The target is a DUF6265 domain-containing protein from bacteria; the label DUF marks a domain of unknown function, and the chain shown may be only one domain of the protein. The binder is a 72-residue minibinder built from two helices joined by a loop. Everything below, structures and outcomes alike, was computed, and nothing was measured in an assay.

Target sequence: MRLIPRLGPYGCLVGFLALLSCTPPAYSTQSPTGIDRAGWLSGCWERGSGDRTIEEQWMAPRGDAMVGMSRSVRDGRLVGYELVLIRGDTTGLVYEAHPSGQESAQFPAILVSDTALVFEDLEHDFPQRIGYDGVGADSLIGWIEGERGGELRRIDFPYRRVSCPSER
Starting binder sequence: MSIEEMKKELEKMYKQLDKLQKELNKMRKSNVNSPEPSEEALKLLEKYQEIFRKAFSIKIKLYKEYKKEEKQ

Predicted starting complex, target first:
Amino acid sequence: MRLIPRLGPYGCLVGFLALLSCTPPAYSTQSPTGIDRAGWLSGCWERGSGDRTIEEQWMAPRGDAMVGMSRSVRDGRLVGYELVLIRGDTTGLVYEAHPSGQESAQFPAILVSDTALVFEDLEHDFPQRIGYDGVGADSLIGWIEGERGGELRRIDFPYRRVSCPSER
Amino acid sequence: MSIEEMKKELEKMYKQLDKLQKELNKMRKSNVNSPEPSEEALKLLEKYQEIFRKAFSIKIKLYKEYKKEEKQ
Repeated sequence: MRLIPRLGPYGCLVGFLALLSCTPPAYSTQSPTGIDRAGWLSGCWERGSGDRTIEEQWMAPRGDAMVGMSRSVRDGRLVGYELVLIRGDTTGLVYEAHPSGQESAQFPAILVSDTALVFEDLEHDFPQRIGYDGVGADSLIGWIEGERGGELRRIDFPYRRVSCPSER
Repeated sequence: MSIEEMKKELEKMYKQLDKLQKELNKMRKSNVNSPEPSEEALKLLEKYQEIFRKAFSIKIKLYKEYKKEEKQ
């Protein structure tokens, strides 16, 4: 009879007992909600990449969300942009990416702290993780990570805090 | 490494990450007036990221085994 599942490599009994989890252990002991914990991300951030200037800007927490945008400028012209959003729901914080010309993507938070935000969707191709590390009041490391071609890859985006464009 | 060994190792790494995260939080509060991170904070972040990346590698392996079993 092949309708009764057998024990898998994770030592789980599927379909009979719920004593063992078939999912990988989760990392997070932080509160599942709390957009205010992400408030350190707010403000205007800038990095260079060759002849491009890349900015990432985040509004302060409000309405259980932070709304943000990135843009890339080269030779005085806009060459790319992306709407981003971190919002709270009953399960915790979720990062939403709205790249121009593509489907939106959602990444649930697995870590929310005073120094780090990590969002993960293991079903996504690349990246599977998006993160931010607050390494000083005026320094921020954005990063993406995931498996591609059977290898783990990571790309870091070091930013510095700048005055927001409406400053005089 | 067996699946059970991987799960135990991953949980051990998560405890290390919790401890390092608490240290990073303390250092951020101590450095609230500093625009740049101290050398000590950067070293602590590097150690945290190393363990976080190793844990992710194990988590991906476990997730692939879970998805194989789910499809059966």

The site is largely a face of β-strands with loops at its edges. Its nonpolar patches include the target's L111, V118, V135, W143 and L152. Around them sit acidic residues (D114, E120, E123, D133, E145, E147) and basic ones (R129, R154, R160). A stretch near the start of the target chain, from C22 to Y27, lies alongside.

In the starting model, the binder's helix 1 ran past the target's P25 and Y27 to the S113–T115 loop. The binder's connecting loop, S34 to P37, met the target's V135 to S139 and R160. Helix 2 covered the strands: the binder's F52 and F56 sat against nonpolar and charged target residues, while its K59, K64 and K67 formed salt bridges with E120, E147 and E123. This starting design was the first template. Each trial below changed the current template, and a variant replaced it only if its predicted effect was positive.

Trial 1 combined four mutations: I to L at position 3, R to I at position 53, F to L at position 56 and K to V at position 64. The predicted effect was strongly negative, and the template stayed. In the template, F56 had lain against the target's R129, E145, G146 and L152, and K64 had paired with E147; I3 and R53 made only slight contact. The variant gave no reliable bound model, so its new contacts are unknown. One plausible reason is the lost charge opposite E147, though the four mutations cannot be separated.

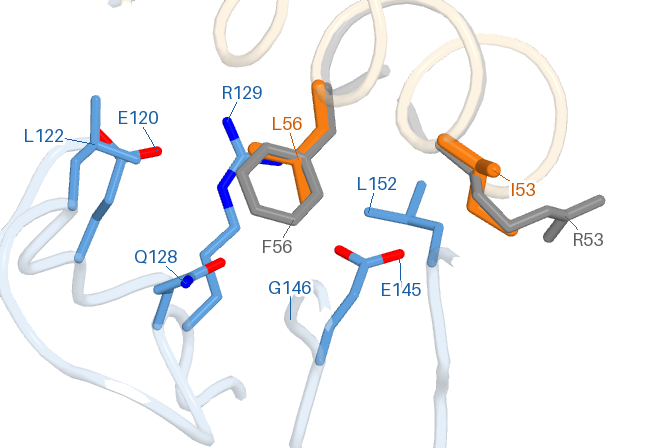
Close-up of F to L at position 56 and R to I at position 53, with the old side chains in gray, the new ones in orange and target residues, including R129, E145 and L152, in blue; the variant is laid onto the earlier design's pose. Dashes in these pictures mark polar contacts in a single prediction; a bond that most other predictions lack is treated as absent in the text.

Trial 2 brought together K to R at position 7, P to V at position 35, E to D at position 36 and I to V at position 60. Its predicted effect was strongly negative, so the template was kept. R7 still touched the target's P25 but lost the hydrogen bond K7 had made to the backbone of S21. V35 lost the backbone pairing with D138, and D36 lost both the hydrogen bond to S139 and the salt bridge with R160. V60 gained contact with E147. The binder's loop seems to have come away from the target, which may account for much of the result, but no one mutation can be blamed.

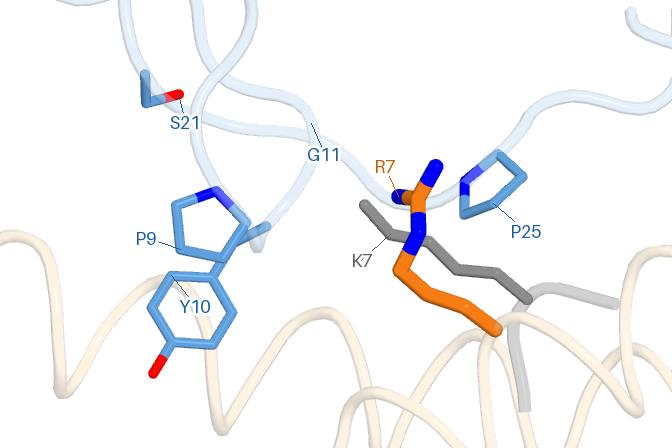
Close-up of K to R at position 7, with the target's S21 and P25 among the residues drawn.

Trial 3 joined N to D at position 25, E to D at position 36, F to L at position 52 and R to D at position 53. The predicted effect was positive, and all four mutations were carried into the template. In helix 1, N25 had touched the target's D114 and hydrogen-bonded to T115. D25 added a salt bridge with R37 and hydrogen bonds to S113 and to the backbone of D114 and T115, despite sitting near the like charge of D114. D36 kept E36's contacts with S139 and R160, so the shorter acid could serve there. In helix 2, L52 gave up the side-chain contacts with Y27, V118 and R129 but kept W143, and D53 paired with R154 while lying near E145. The new acid–arginine pairs probably helped, but the credit belongs to the group.

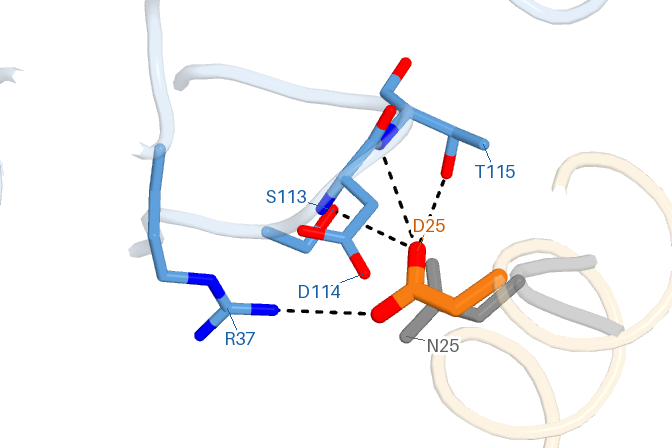
Close-up of N to D at position 25, with the target's R37, S113, D114 and T115.

Trial 4 tested D to N at position 25, S to N at position 34, Y to F at position 48 and F to Y at position 56. This had a strongly negative predicted effect and left the template unchanged. Before the change, D25 held R37 and the S113–T115 loop, S34 paired through its backbone with A137, Y48 touched L111, and F56 covered Q128, R129, E145, G146 and L152. No dependable bound model came back. N25 carries no charge to offer R37, a possible contributor among four.

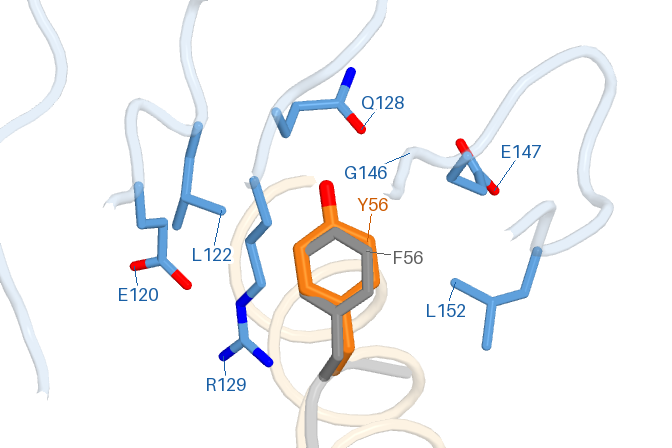
Close-up of F to Y at position 56, laid onto the earlier design's pose, with the target's Q128, R129 and L152 among the residues drawn.

Trial 5 put together P to E at position 35, D to E at position 36, F to Y at position 56 and K to Y at position 59. The predicted effect was again strongly negative, and the template did not change. P35 had paired through its backbone with the target's A137 and D138, D36 had held S139 and R160, and K59 had formed a salt bridge with E120 beside L122. The variant's own contacts could not be modelled reliably. E35 would bring a negative charge towards D138, and Y59 would remove the positive one facing E120. Either could have hurt, but the group hides their shares.

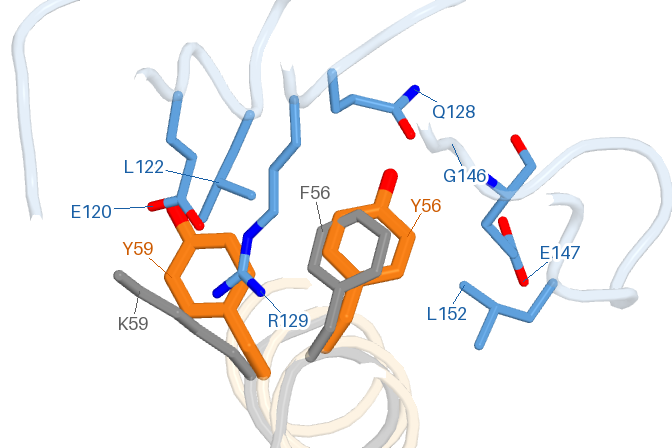
Close-up of F to Y at position 56 and K to Y at position 59, laid onto the earlier design's pose, with the target's E120, L122 and R129 among the residues drawn.

Trial 6 made a single mutation, D to F at position 25. Its predicted effect was negative, and D25 stayed in the template. F25 rested against the target's D114 and T115 but lost the salt bridge with R37 and the hydrogen bonds around S113 to T115. Some backbone pairing between the binder's loop and A137 also disappeared. The likely reason is that a nonpolar ring cannot replace a charged, hydrogen-bonding side chain here.

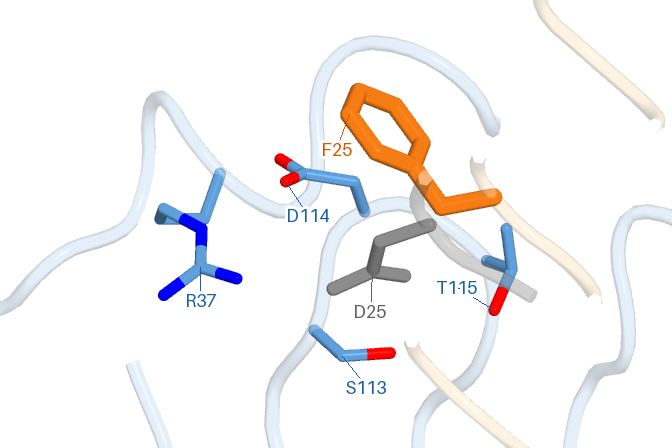
Close-up of D to F at position 25, with the target's R37, S113, D114 and T115.

Trial 7 changed L to E at position 24, R to I at position 28, L to K at position 45 and Y to R at position 48. Together they had a negative predicted effect, and the template was retained. E24 gained a hydrogen bond to T115, and R48 gained a salt bridge with D133 while still touching L111. In exchange, I28 lost R28's hydrogen bond to the backbone of G134, and K45 kept V135 but not D133. The whole binder also shifted, and D25 lost part of its hold on S113 to T115. The new polar contacts evidently did not make up for the rest, though which mutation did the harm is unclear.

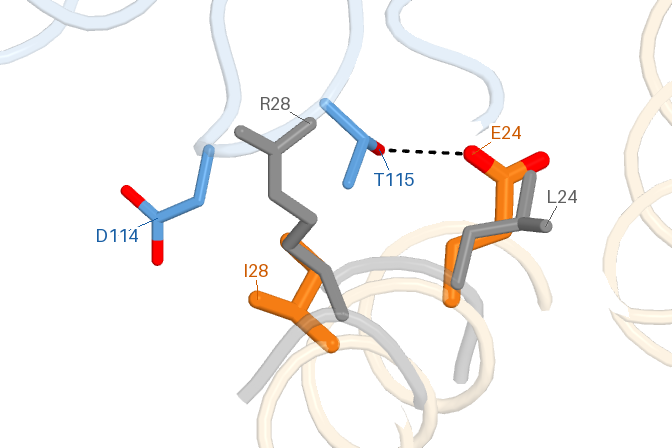
Close-up of R to I at position 28 and L to E at position 24, the old binder laid onto the new pose, with the target's D114 and T115.

Trial 8 paired Q to I at position 21 and D to K at position 25 with R to I at position 28 and D to S at position 36. The predicted effect was strongly negative, and none of the mutations was kept. I21 moved from S113 to L111. K25 formed a salt bridge with D114 but lost the one with R37, while I28 touched V135 in place of T115 and G134. S36 made only slight contact with S139 and R160. A likely factor is charge: K25 has the same sign as R37, and S36 offers none to R160.

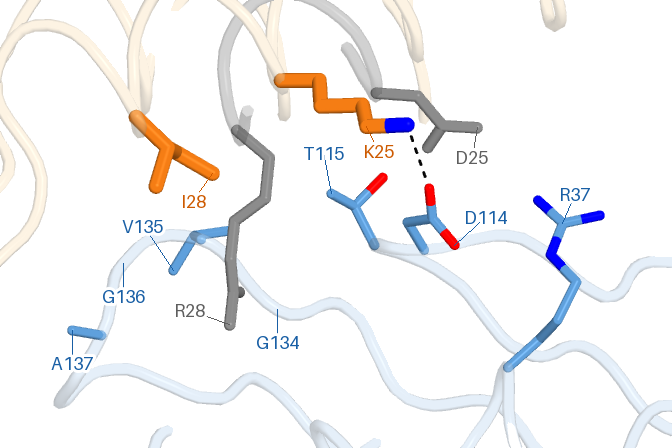
Close-up of D to K at position 25 and R to I at position 28, with the target's R37, D114 and V135 among the residues drawn.

Trial 9 made one mutation, K to Q at position 47. The predicted effect was positive, and Q47 entered the template. Neither K47 nor Q47 made a lasting contact with the target, so the contacts do not explain the gain.

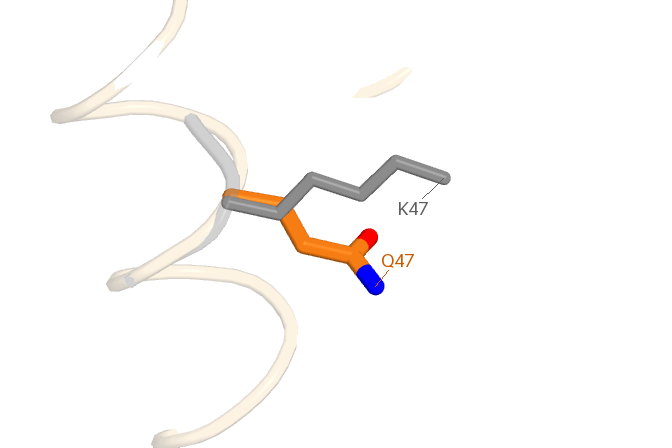
Close-up of K to Q at position 47, the old binder laid onto the new pose, with no target residue near enough to be drawn.

Trial 10 replaced Y with M at position 14. The predicted effect was negative, so Y14 remained. Y14 had lain against the target's P25, A26 and Y27 and hydrogen-bonded to the backbone of P25; M14 held none of this. New contacts from L52 to R129 and from F56 to L122 did not compensate. Methionine has neither the ring nor the hydroxyl, which probably explains the loss.

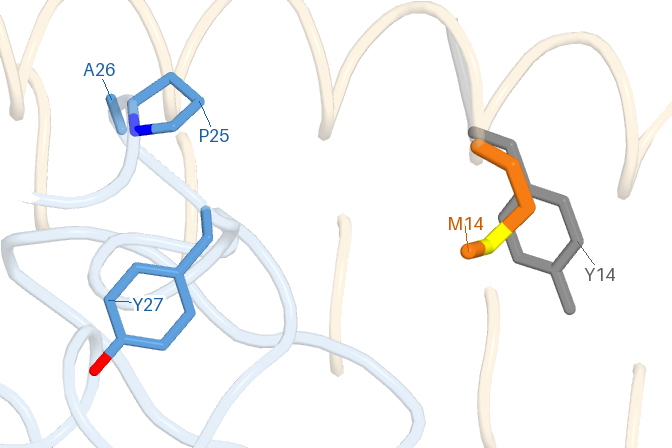
Close-up of Y to M at position 14, with the target's P25, A26 and Y27.

Trial 11 replaced Y with L at position 63. This too had a negative predicted effect, and the template stood. L63 still touched the target's L122, as Y63 had, and R28, Y48 and L52 each gained a contact elsewhere. The contacts therefore leave the result unexplained.

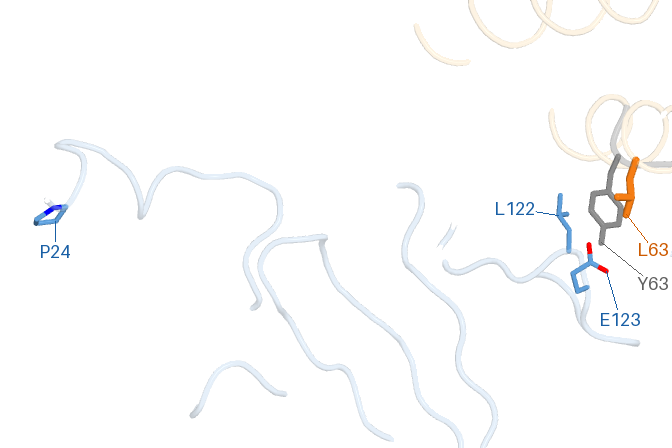
Close-up of Y to L at position 63, with the target's P24, L122 and E123.

Trial 12 tested F to Y at position 56 on its own. The predicted effect was strongly negative, and F56 was kept. Y56 stayed against R129, E145, G146 and L152 and even gained a hydrogen bond to Q128, so the contact list does not show the cause. The only chemical difference is an added hydroxyl, and this crowded spot may accommodate it poorly. The same mutation was present in trials 4 and 5 and may have contributed to both results.

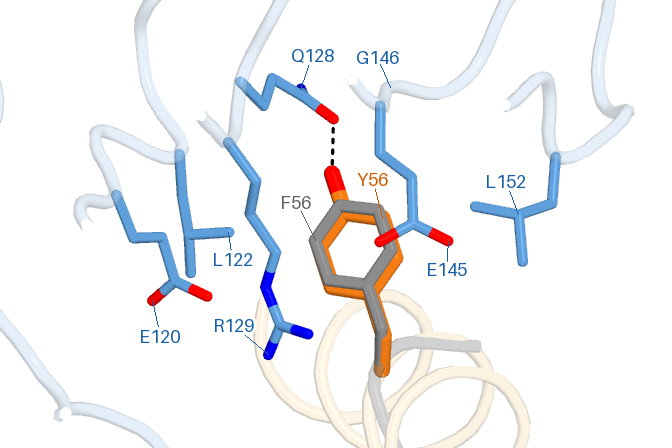
Close-up of F to Y at position 56, with the target's Q128, R129, E145 and L152 among the residues drawn.

Trial 13 grouped K to A at position 7, E to D at position 11, D to E at position 18 and P to I at position 37. The predicted effect was strongly negative, and the template was unchanged. K7 had touched the target's P25 and P37 had sat against V135 and G136, while D18 only grazed Y27 and E11 made no lasting contact. With no trustworthy bound model, the cause remains open.

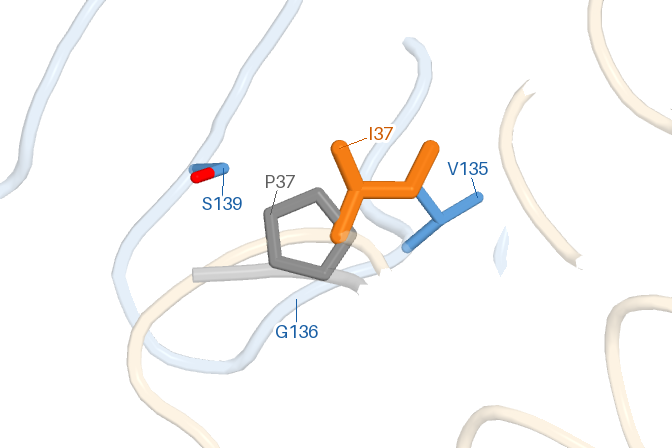
Close-up of P to I at position 37, with the target's V135, G136 and S139.

Trial 14 changed P to G at position 35. The predicted effect was essentially neutral, and P35 was retained. G35 lost the side-chain contact with D138 but kept the backbone pairing with A137 and D138. That probably explains the small change, since backbone hydrogen bonds do not need a particular side chain.

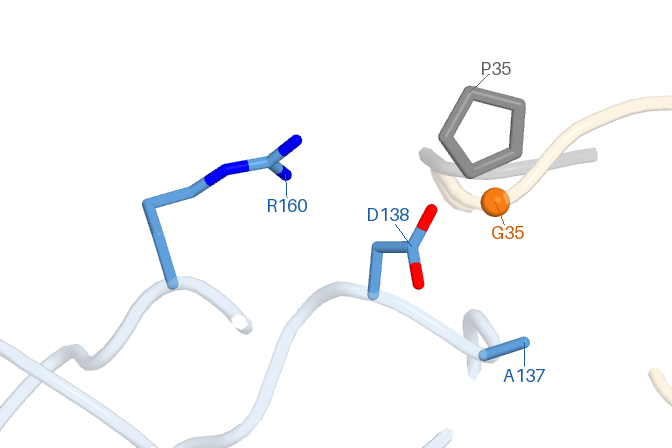
Close-up of P to G at position 35, with the target's A137, D138 and R160.

Trial 15 changed Y to R at position 48. The predicted effect was positive, and R48 joined the template. Y48 had touched the target's L111; R48 gave that up for a salt bridge with D133. D25 lost its salt bridge with R37 and Q49 its hydrogen bond to D133, while P35 gained backbone pairing with S139. Opposite charges offer a likely reason for the gain. R48 had made the same salt bridge in trial 7, so the trouble there probably came from its companions or their combination.

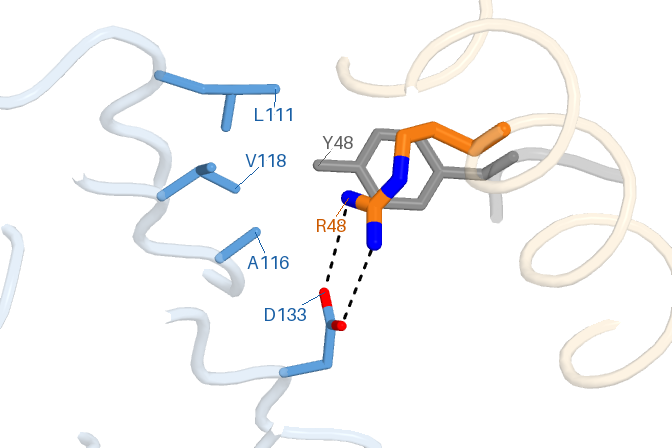
Close-up of Y to R at position 48, with the target's L111, A116, V118 and D133.

Trial 16 combined Q to S at position 21, L to S at position 24, R to F at position 28 and P to L at position 37. The predicted effect was strongly negative, and the template was kept. S21 nearly lost the target's L111 and S113, along with Q21's hydrogen bonds to S113 and T115. S24 gained a hydrogen bond to T115, F28 kept T115 but not G136, and L37 still touched V135. The binder shifted, and P35 lost part of its backbone pairing. Serine's shorter side chain at position 21 may have mattered, but the group does not isolate it.

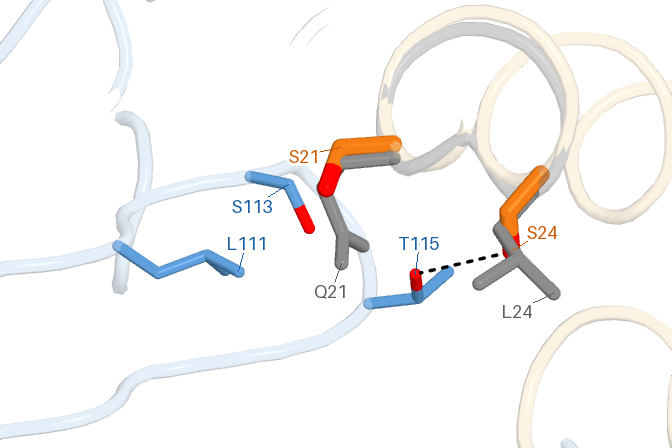
Close-up of Q to S at position 21 and L to S at position 24, the old binder laid onto the new pose, with the target's L111, S113 and T115.

Trial 17 changed K to E at position 8. The predicted effect was close to nil, and K8 stayed. Neither residue made a lasting contact with the target, which fits the result even though the charge was reversed.

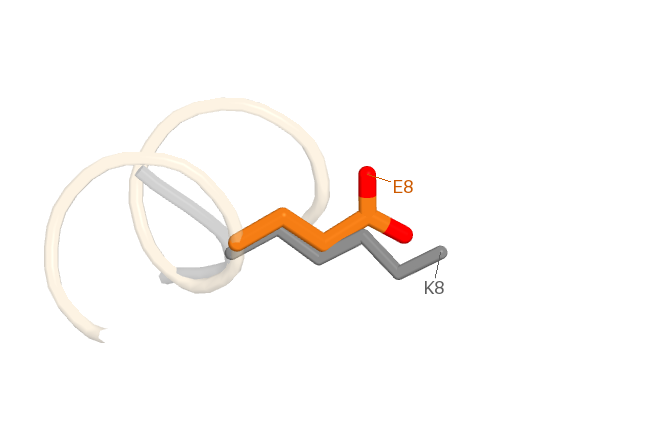
Close-up of K to E at position 8, with no target residue near enough to be drawn.

The best design was therefore the template from trial 15. It differed from the start by N to D at 25, E to D at 36, K to Q at 47, Y to R at 48, F to L at 52 and R to D at 53, and its predicted gain over the start was large.

Final binder sequence: MSIEEMKKELEKMYKQLDKLQKELDKMRKSNVNSPDPSEEALKLLEQRQEILDKAFSIKIKLYKEYKKEEKQ

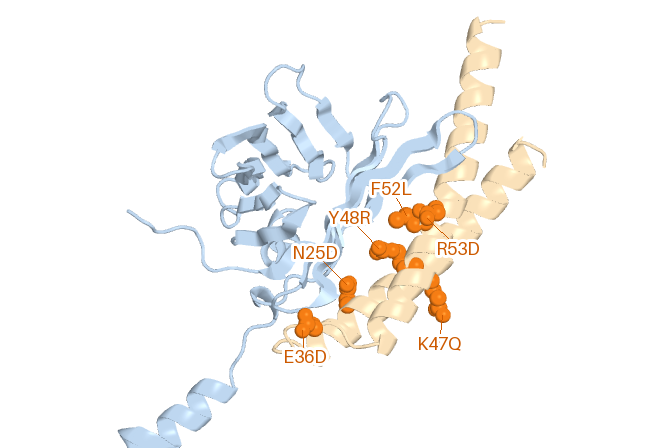
The whole final complex, with the target in pale blue, the binder in pale orange and the side chains that differ from the start as orange spheres.

Taken together, the predictions favor a binder that matches this target's charges around a few well-filled contacts. At position 56, phenylalanine is the clearest need: tyrosine alone was strongly unfavorable, and leucine failed within a group. Position 25 favors a side chain that can hydrogen-bond to the S113–T115 loop. Aspartate did this in the final model, phenylalanine alone was worse, and lysine and asparagine appeared only in groups that failed. Arginine at 48 suits D133, and tyrosine at 14 suits P25 to Y27. Tyrosine at 63 is also preferred over leucine, for reasons the contacts do not show.

Other lessons are less certain because the mutations came in groups. An acid at 36, either aspartate or glutamate, can reach S139 and R160. Lysines at 59 and 64 face E120 and E147, and glutamine at 21 bonds with S113 and T115. Replacements at these positions, and of R28 and P37, appeared only in groups with negative outcomes. Position 35 seems to depend mainly on its backbone, since glycine was tolerated. Positions 8 and 47 lie away from the target; the first tolerated a charge reversal, and the second favored glutamine without a visible reason.

The predictions advise against an added hydroxyl at 56 and a nonpolar ring at 25. More tentatively, they caution against removing charges that face an opposite charge on the target, and against disturbing the loop that pairs with A137 to S139.